# Tuning a nanobody against a gammaproteobacterial N-acetyltransferase

An aspartate on a β-strand is the landmark of this site, offering a negative charge between two hydrophobic neighbours. The target is an N-acetyltransferase from Gammaproteobacteria, and the binder is a nanobody (VHH). Every structure and effect here comes from a computer model's assessment of the interface, not from measurement.

Target sequence: METGYEDIYADEPYFDIEVQEQRVLLHMLYVPPHKRKLGLGHALFLKLLSELPPTIEYIRLRSAELGSGCTMSFWQSLGFTSAYTNCDPEDEGKILHLAVNGFALPPVEALCDNEERHHIFD

Starting nanobody: QVQLVESGGGPVEAGGSLRLSCAASGRDYYYATMAWFRQAPGKEREFLSVLSLIGDSTSIADSVKGRFTMSRDPAKITVYLQMNGLKPEDTAVYYCAAGNRLSYRGLTKPSDYSDWGQGTQVTVSS

Backbone model:
């Protein structure tokens, strides 16, 4: 994160994504605290889905509770599942993915055994 | 493998207008954003405008707000910069840039973009 703590907050919902050949990395889907529990996070995600290029096969994200308003249960309710197995549930277990545009997910990876991966979400 | 090609530059009289175009081509482009920058002689590249290819939002630098407008052709990966009320101070090489990141945090620095065109010269005479 290149900016200070207050730089991730806004008065309006937003998303922060990175588009790659077969996937989108969803870095942030943010809903301001005073607008939470009104379905805005769900609505914003559906908007993102509708705007994705048809070549995108899946969305990948790290579930984080601080600053976004979205929780692990929120992502799971949208159909997100873990991208890794045999891993720390408080770290790699928070990396989730969701197939889009009628594609299949990439294989789920077993990450925890002797592997030196420093860029799981990049 | 990605090529950005700017066009529409040239000489113009002060008070006049120009419309710059930037077309993206190539097989392996994955853009979320496209932007316009300019570089006057002896100066660093200056951010002018950015457009999201996902959701069609735009942002424009205060220095050109009200005179310059960025838009896109929804049928192809082409963006435009409409420049009105041109001044001699607008004389510069104008660059198109593209990147795969859409971020709340502005995308106003040249280092935010991975792909660049070769530029098109705009020269405004008094």
């Amino acid at each position: 994160m290149e900016t200070g703590y207050e730089d991730i907050y806004a008065d309006e919902p937003y998303f922060d994504i990175e588009v790659q050949e077969q996937r989108v990395l969803l870095h942030m889907l943010y809903v301001p605290p005073h607008k939470r529990k009104l379905g805005l996070g769900h609505a914003l995600f559906l908007k993102l889905l509708s705007e994705l290029p048809p070549t995108i096969e899946y969305i990948r994200l790290r579930s984080a509770e601080l600053g976004s308003g979205c929780t692990m249960s929120f992502w799971q309710s949208l159909g997100f599942t873990s991208a890794y197995t045999n891993c720390d549930p408080e770290d790699e277990g928070k990396i989730l993915h969701l197939a889009v545009n009628g594609f299949a997910l990439p294989p789920v990876e077993a990450l925890c055994d002797n592997e030196e991966r420093h860029h799981i979400f990049d | 493998q990605v090529q950005l090609v700017e066009s529409g530059g040239g000489p113009v009289e002060a008070g006049g207008s120009l419309r710059l175009s930037c077309a993206a081509s190539g097989r392996d482009y994955y853009y979320a954003t496209m932007a316009w920058f300019r570089q006057a002689p002896g100066k660093e590249r200056e951010f002018l405008s950015v457009l999201s290819l996902i959701g069609d939002s735009t942002s424009i630098a205060d220095s050109v707000k009200g005179r310059f407008t960025m838009s896109r052709d929804p049928a192809k990966i082409t963006v435009y910069l409409q420049m009105n009320g041109l001044k001699p101070e607008d004389t510069a090489v104008y660059y198109c840039a593209a990147g795969n990141r859409l971020s709340y945090r502005g995308l106003t620095k040249p280092s935010d973009y991975s792909d660049w065109g070769q530029g098109t010269q705009v020269t405004v005479s008094s």

Numbering is sequential along each chain, with no antibody scheme applied. The nanobody's CDR3 runs along the strand, where Asn100 and Leu102 pair backbones with target Val19 and Ile17. The landmark aspartate, Asp16, takes a salt bridge from binder Arg101 and a hydrogen bond from Ser103.

Each mutant is built on and compared with the best design so far, which I call the reference.

## 1. Tyr30Arg and Tyr104Phe

This mutant's predicted grip is far looser than the starting design's. In the reference, CDR1's Tyr30 lies against target Val19, Gln20 and Glu21, while CDR3's Tyr104 meets target Ala10 and Tyr14. The mutant cannot be placed reliably, so contacts cannot tell us which swap hurts.

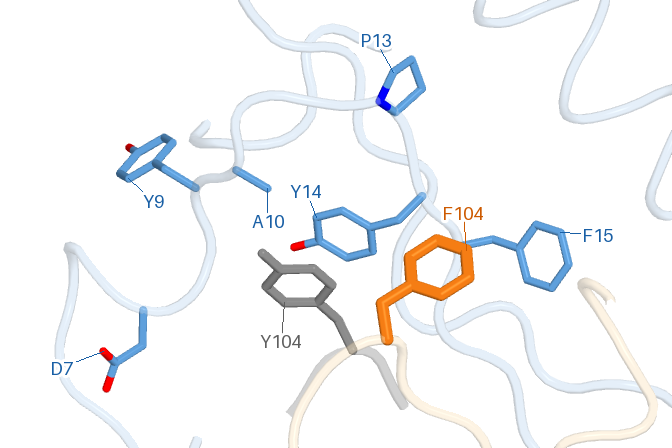
Tyr104Phe overlaid on the reference pose near target Ala10 and Tyr14, with the old side chain gray, the new orange and target residues blue. Throughout, dashed lines are the polar contacts of just the one model drawn; only those that persist from model to model count as bonds in the text.

## 2. Gly55Asn and Arg101Lys

In the model, this mutant performs worse than the reference. Arg101 bridges to target Asp16 and rests against Glu18 and His27. Lysine keeps the charge but loses those contacts as the binder shifts, suggesting that arginine's reach and flat, forked tip matter. CDR2's Asn55 only grazes target Glu51, though it may contribute.

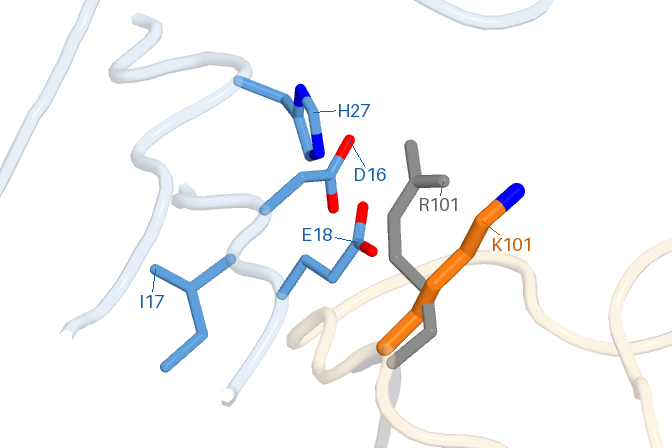
Arg101Lys beside target Asp16, Glu18 and His27.

## 3. Ile54Thr and Tyr104Trp

These swaps are expected to weaken the complex. The binder moves, and Trp104 sits against target Lys47 instead of Ala10 and Tyr14. In CDR2, Thr54 meets target Pro53, whereas isoleucine had only glancing contacts. Ser103 and Arg105 lose their holds on target Asp16 and Asp7, perhaps because the larger ring displaces CDR3.

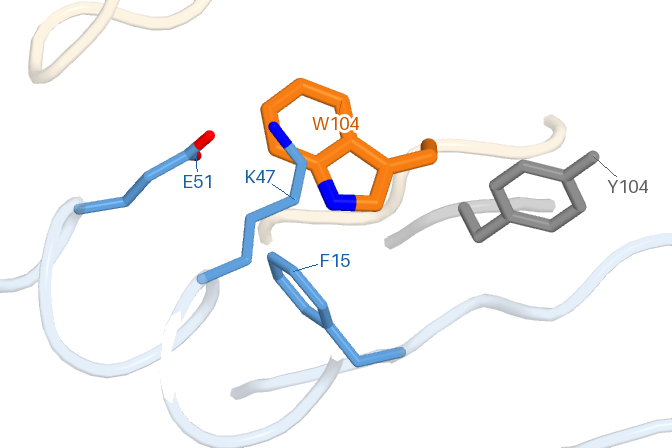
Tyr104Trp near target Phe15, Lys47 and Glu51, with the reference overlaid on the new pose.

## 4. Tyr30His and Gly55His

In this binder, the two histidines reduce predicted binding. His30 still touches target Glu21 but gives up tyrosine's hydrogen bond to it and the contacts with Val19 and Gln20. His55 now leans on target Glu51, apparently too little compensation, and Ser103 loses its bond to target Asp16.

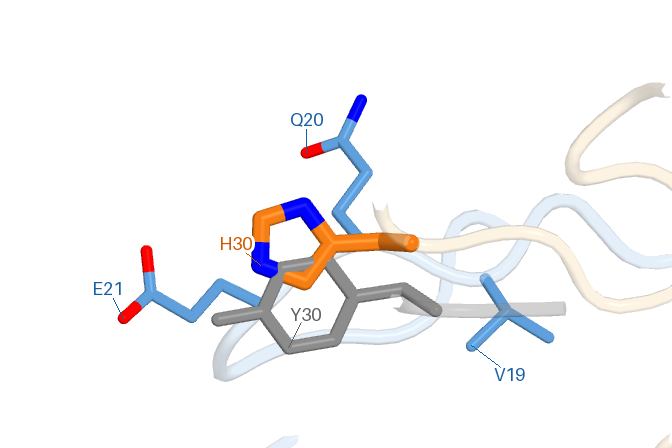
Tyr30His beside target Val19, Gln20 and Glu21.

## 5. Gly55Val and Arg101Lys

Computed affinity falls far below the reference's. No trustworthy arrangement emerges. Lysine may again miss arginine's bridge to target Asp16. Since this mutant differs from mutant 2 only at binder position 55, branched valine seems harder to accommodate there than asparagine.

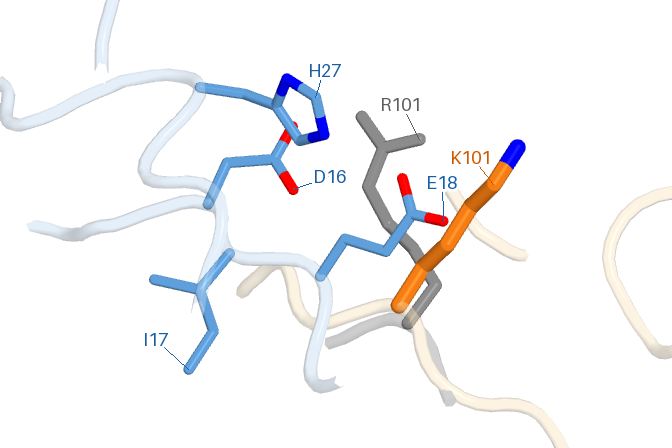
Arg101Lys with target Asp16, Ile17, Glu18 and His27.

## 6. Arg101Ser and Arg105Tyr

This binder is predicted to be a much weaker hit. The swaps remove the arginines facing target Asp16 and Asp7. Losing positive charge against an acidic surface is a plausible cause, but the mutant's placement is too uncertain to confirm it.

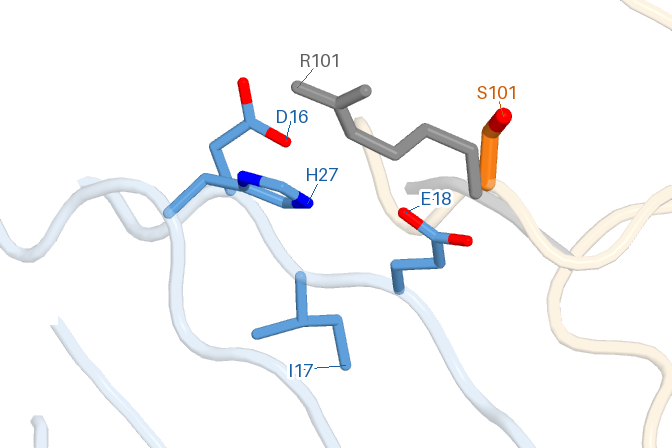
Arg101Ser overlaid on the reference pose near target Asp16, Glu18 and His27.

## 7. Leu102Phe and Tyr104Arg

The modelled grip is about as tight as before, and the reference stays. Phe102 keeps the backbone bond to target Ile17 while trading Phe15 for Val19. Arg104 retains target Tyr14 but not Ala10. In the shifted complex, gains such as binder Tyr31 meeting target Pro53 seem to offset contacts lost by Tyr30 and Ala32.

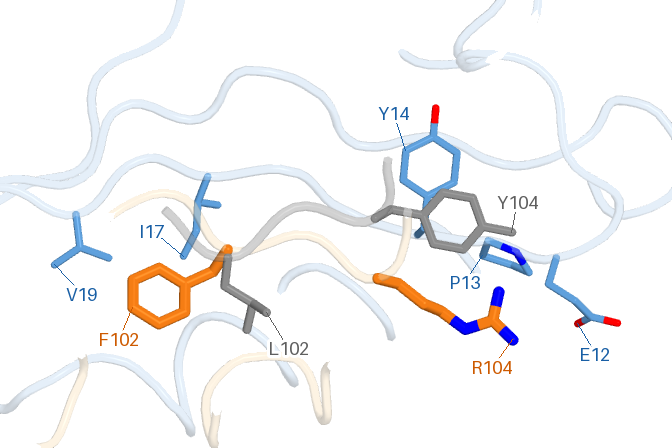
Leu102Phe and Tyr104Arg near target Tyr14, Ile17 and Val19, with the reference overlaid on the new pose.

## 8. Tyr30Ser and Tyr104Leu

Against the target, this mutant is predicted to perform worse. Ser30 only brushes target Val19, leaving tyrosine's patch largely uncovered. Leu104 meets target Tyr14 and gains a backbone bond to Phe15, but the binder shifts and Ser103 stops hydrogen bonding to target Asp16. The losses appear to outweigh the gains.

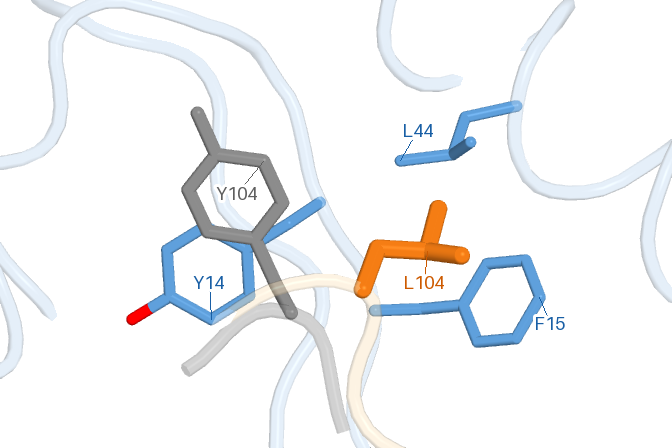
Tyr104Leu near target Tyr14, Phe15 and Leu44, with the reference overlaid on the new pose.

## 9. Arg101Tyr and Tyr104Val

Expect a much weaker complex from this pair. There is no dependable structure to inspect. Neutral tyrosine cannot replace the salt bridge to target Asp16, and valine offers less surface to target Ala10 and Tyr14, so either could contribute.

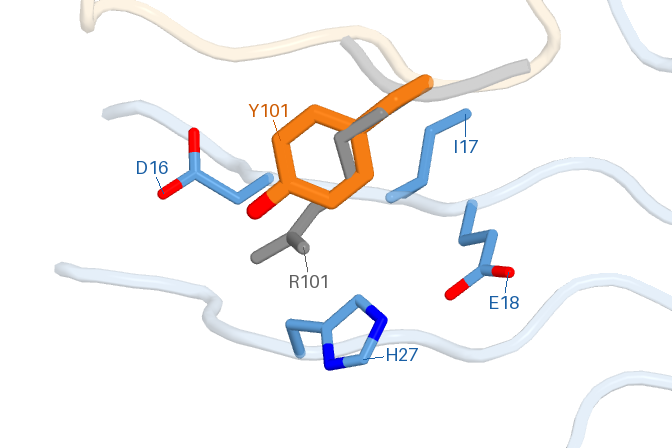
Arg101Tyr beside target Asp16, Glu18 and His27.

## 10. Tyr29Ser and Ser103Asn

Together these swaps boost predicted binding, and both carry forward into the new reference. Asn103 nestles against target Asp16 where serine made a hydrogen bond, and binder Ile54 gains contact with target Pro53. CDR1 position 29 has no consistent target contact before or after. The contacts do not clearly explain the gain or single out either swap.

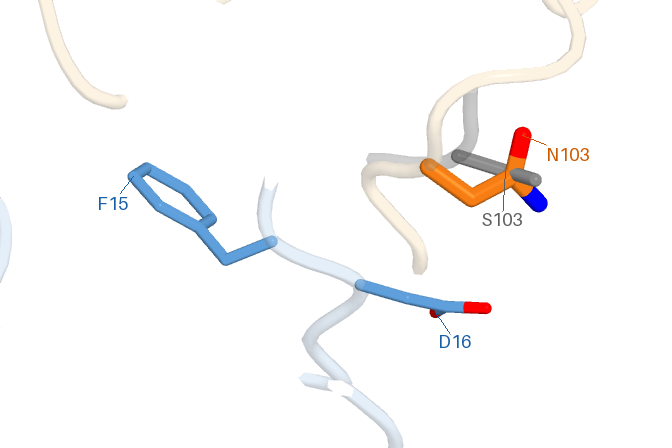
Ser103Asn beside target Phe15 and Asp16.

## 11. Gly55Ile and Arg101Tyr

In silico, affinity drops steeply from the new reference. The model finds no convincing placement. Tyr101 again removes the charge paired with target Asp16, while Ile55 adds bulk where glycine skimmed target Glu51, possibly straining CDR2.

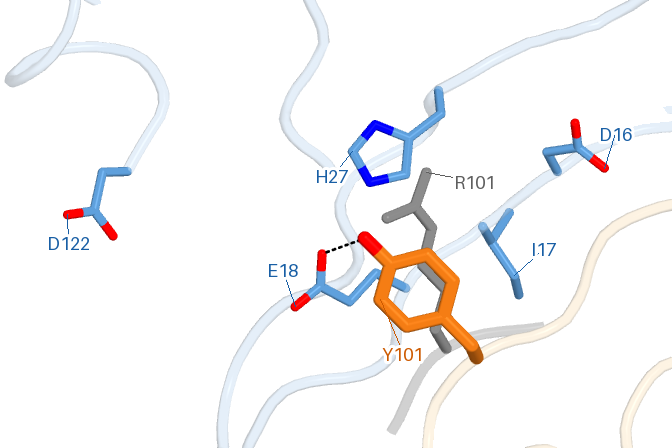
Arg101Tyr with target Asp16, Glu18, His27 and Asp122.

## 12. Ile54Asn and Asn103Phe

The prediction makes this a far weaker hit. Ile54 lies against target Ile17, Glu51 and Pro53, whereas polar Asn54 keeps only Pro53 as the binder moves. Phe103 stays against target Asp16 and adds Tyr14. Lost hydrophobic contact at 54 could be responsible, as could a nonpolar ring crowding the aspartate.

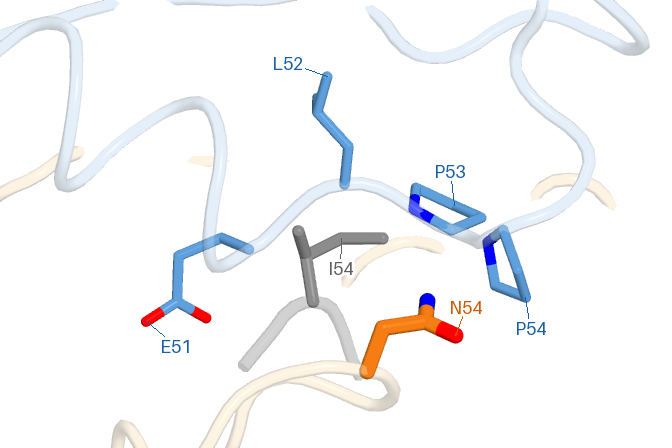
Ile54Asn near target Glu51 and Pro53, with the reference overlaid on the new pose.

## 13. Tyr30Trp and Ala32Gly

The computed grip is looser than the reference's. Trp30 covers the same target residues as tyrosine, Val19 through Glu21. Gly32 lacks the methyl that rested on target Val19, and binder Ile54 loses target Ile17. Thinner hydrophobic contact along the strand may be the cost.

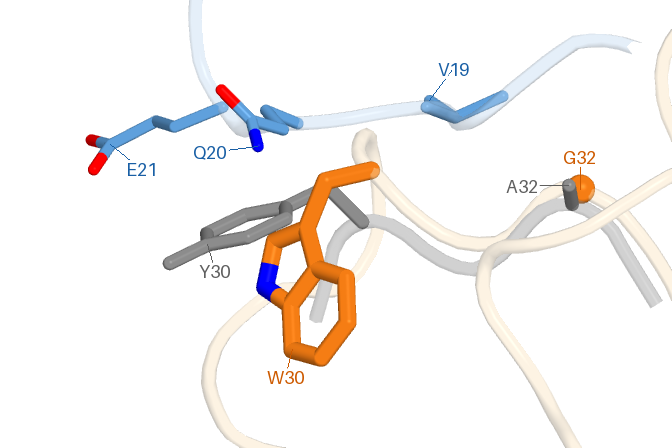
Tyr30Trp and Ala32Gly beside target Val19, Gln20 and Glu21.

## 14. Tyr104Pro and Gly106Arg

This mutant performs better in the model and becomes the reference, with both swaps kept. Arg106 forms a salt bridge to target Asp7, where glycine had no lasting contact. Pro104 keeps target Tyr14 but gives up tyrosine's contact with Tyr9, including a hydrogen bond to its backbone.

Meanwhile, Arg105 gains bonds to the backbones of target Glu6 and Tyr9, and Asn103 gains one to target Asp16. Proline may stiffen the loop while the added charge suits the acidic helix, though their effects cannot be separated.

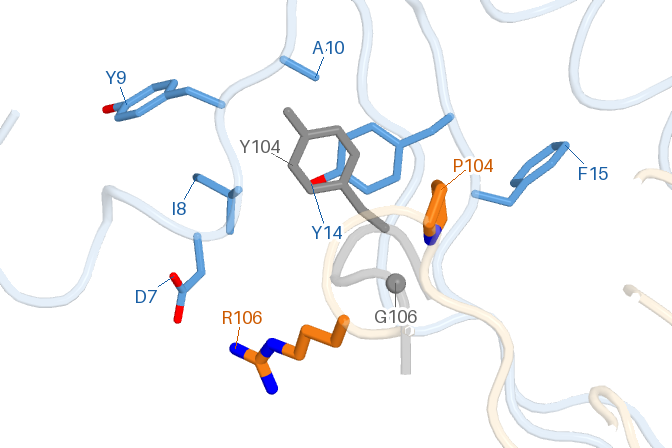
Tyr104Pro and Gly106Arg near target Asp7, Tyr9 and Tyr14.

## 15. Tyr30Ser and Ser57Arg

These swaps are expected to leave the complex about as strong, so neither is kept. Ser30 covers less than tyrosine but touches target Val19 and bonds to Glu21's backbone. CDR2's Arg57 gains a salt bridge to target Glu51 while sitting near the positive Lys47. That repulsion, and contacts lost as the binder shifts, may cancel the benefit.

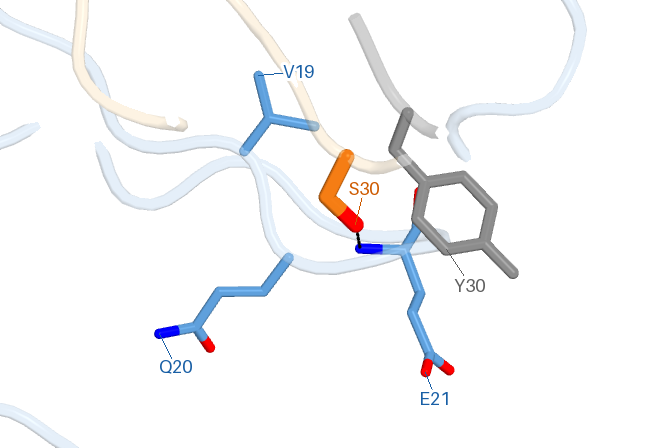
Tyr30Ser beside target Val19, Gln20 and Glu21.

## 16. Tyr30Trp and Asn103Ser

Here the pair reduces modelled binding. Trp30 loses target Gln20 and the hydrogen bond to Glu21. Ser103 touches target Asp16 without asparagine's hydrogen bond, and Arg105 loses its bonds to target Glu6 and Tyr9. Asn103 may help seat CDR3, but tryptophan could also explain the decline.

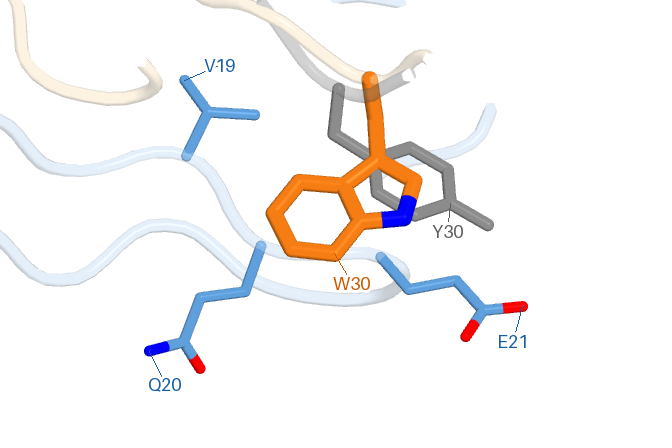
Tyr30Trp beside target Val19, Gln20 and Glu21.

## 17. Tyr30Ser and Asn100Thr

Computed affinity is on par with the reference, which stays. Thr100 loses asparagine's side-chain bond to target Val19 but preserves the backbone pairing, which may matter more. Ser30 again touches target Val19 and bonds to Glu21's backbone, while binder Ala32 and Ile54 slip off that valine.

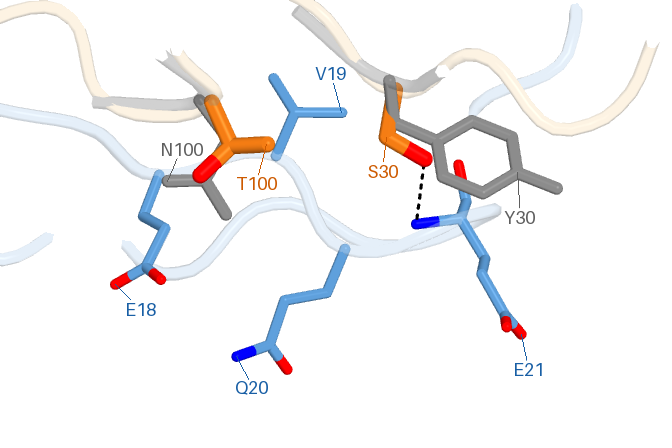
Tyr30Ser and Asn100Thr beside target Glu18 through Glu21.

## What this target wants

The best design is mutant 14, carrying Tyr29Ser, Ser103Asn, Tyr104Pro and Gly106Arg. Its predicted binding is far better than the starting design's, with moderate confidence in the interface.

Final nanobody: QVQLVESGGGPVEAGGSLRLSCAASGRDSYYATMAWFRQAPGKEREFLSVLSLIGDSTSIADSVKGRFTMSRDPAKITVYLQMNGLKPEDTAVYYCAAGNRLNPRRLTKPSDYSDWGQGTQVTVSS

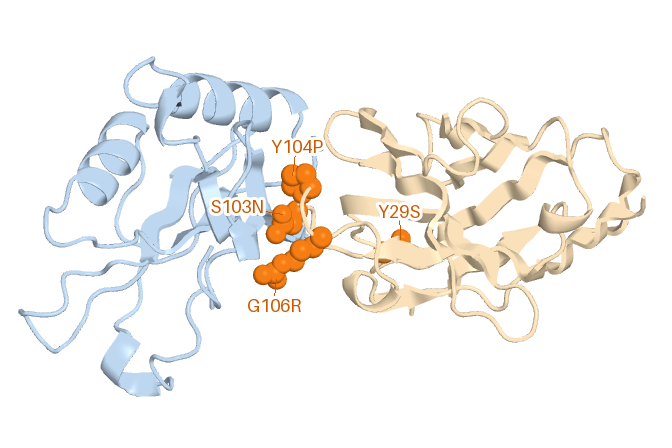
The final complex, with the target pale blue, the binder pale orange and changed side chains as orange spheres.

The predictions favor a CDR3 that pairs with the target strand and brings positive charge to its aspartates. Because all swaps come in pairs, preferences at single positions are inferences.

Binder positions 100 and 102 supply backbone bonds to target Val19 and Ile17 and seem to tolerate some side-chain change. Target Asp16 is best served by Arg101 and Asn103. Further along, the favored combination puts Pro104 against target Tyr14, with Arg105 and Arg106 engaging the helix around target Asp7.

Outside CDR3, the models favor hydrophobic support from Ile54 and Ala32 near target Ile17 and Val19. Tyr30 covers target Val19 through Glu21, although serine appears workable alongside the final CDR3's Asn103, Pro104 and Arg106.

The predictions argue against replacing Arg101, even with lysine, enlarging Gly55, making position 54 polar, or putting arginine, histidine or tryptophan at 30. Every mutant with one of those changes is computed to bind worse than its reference.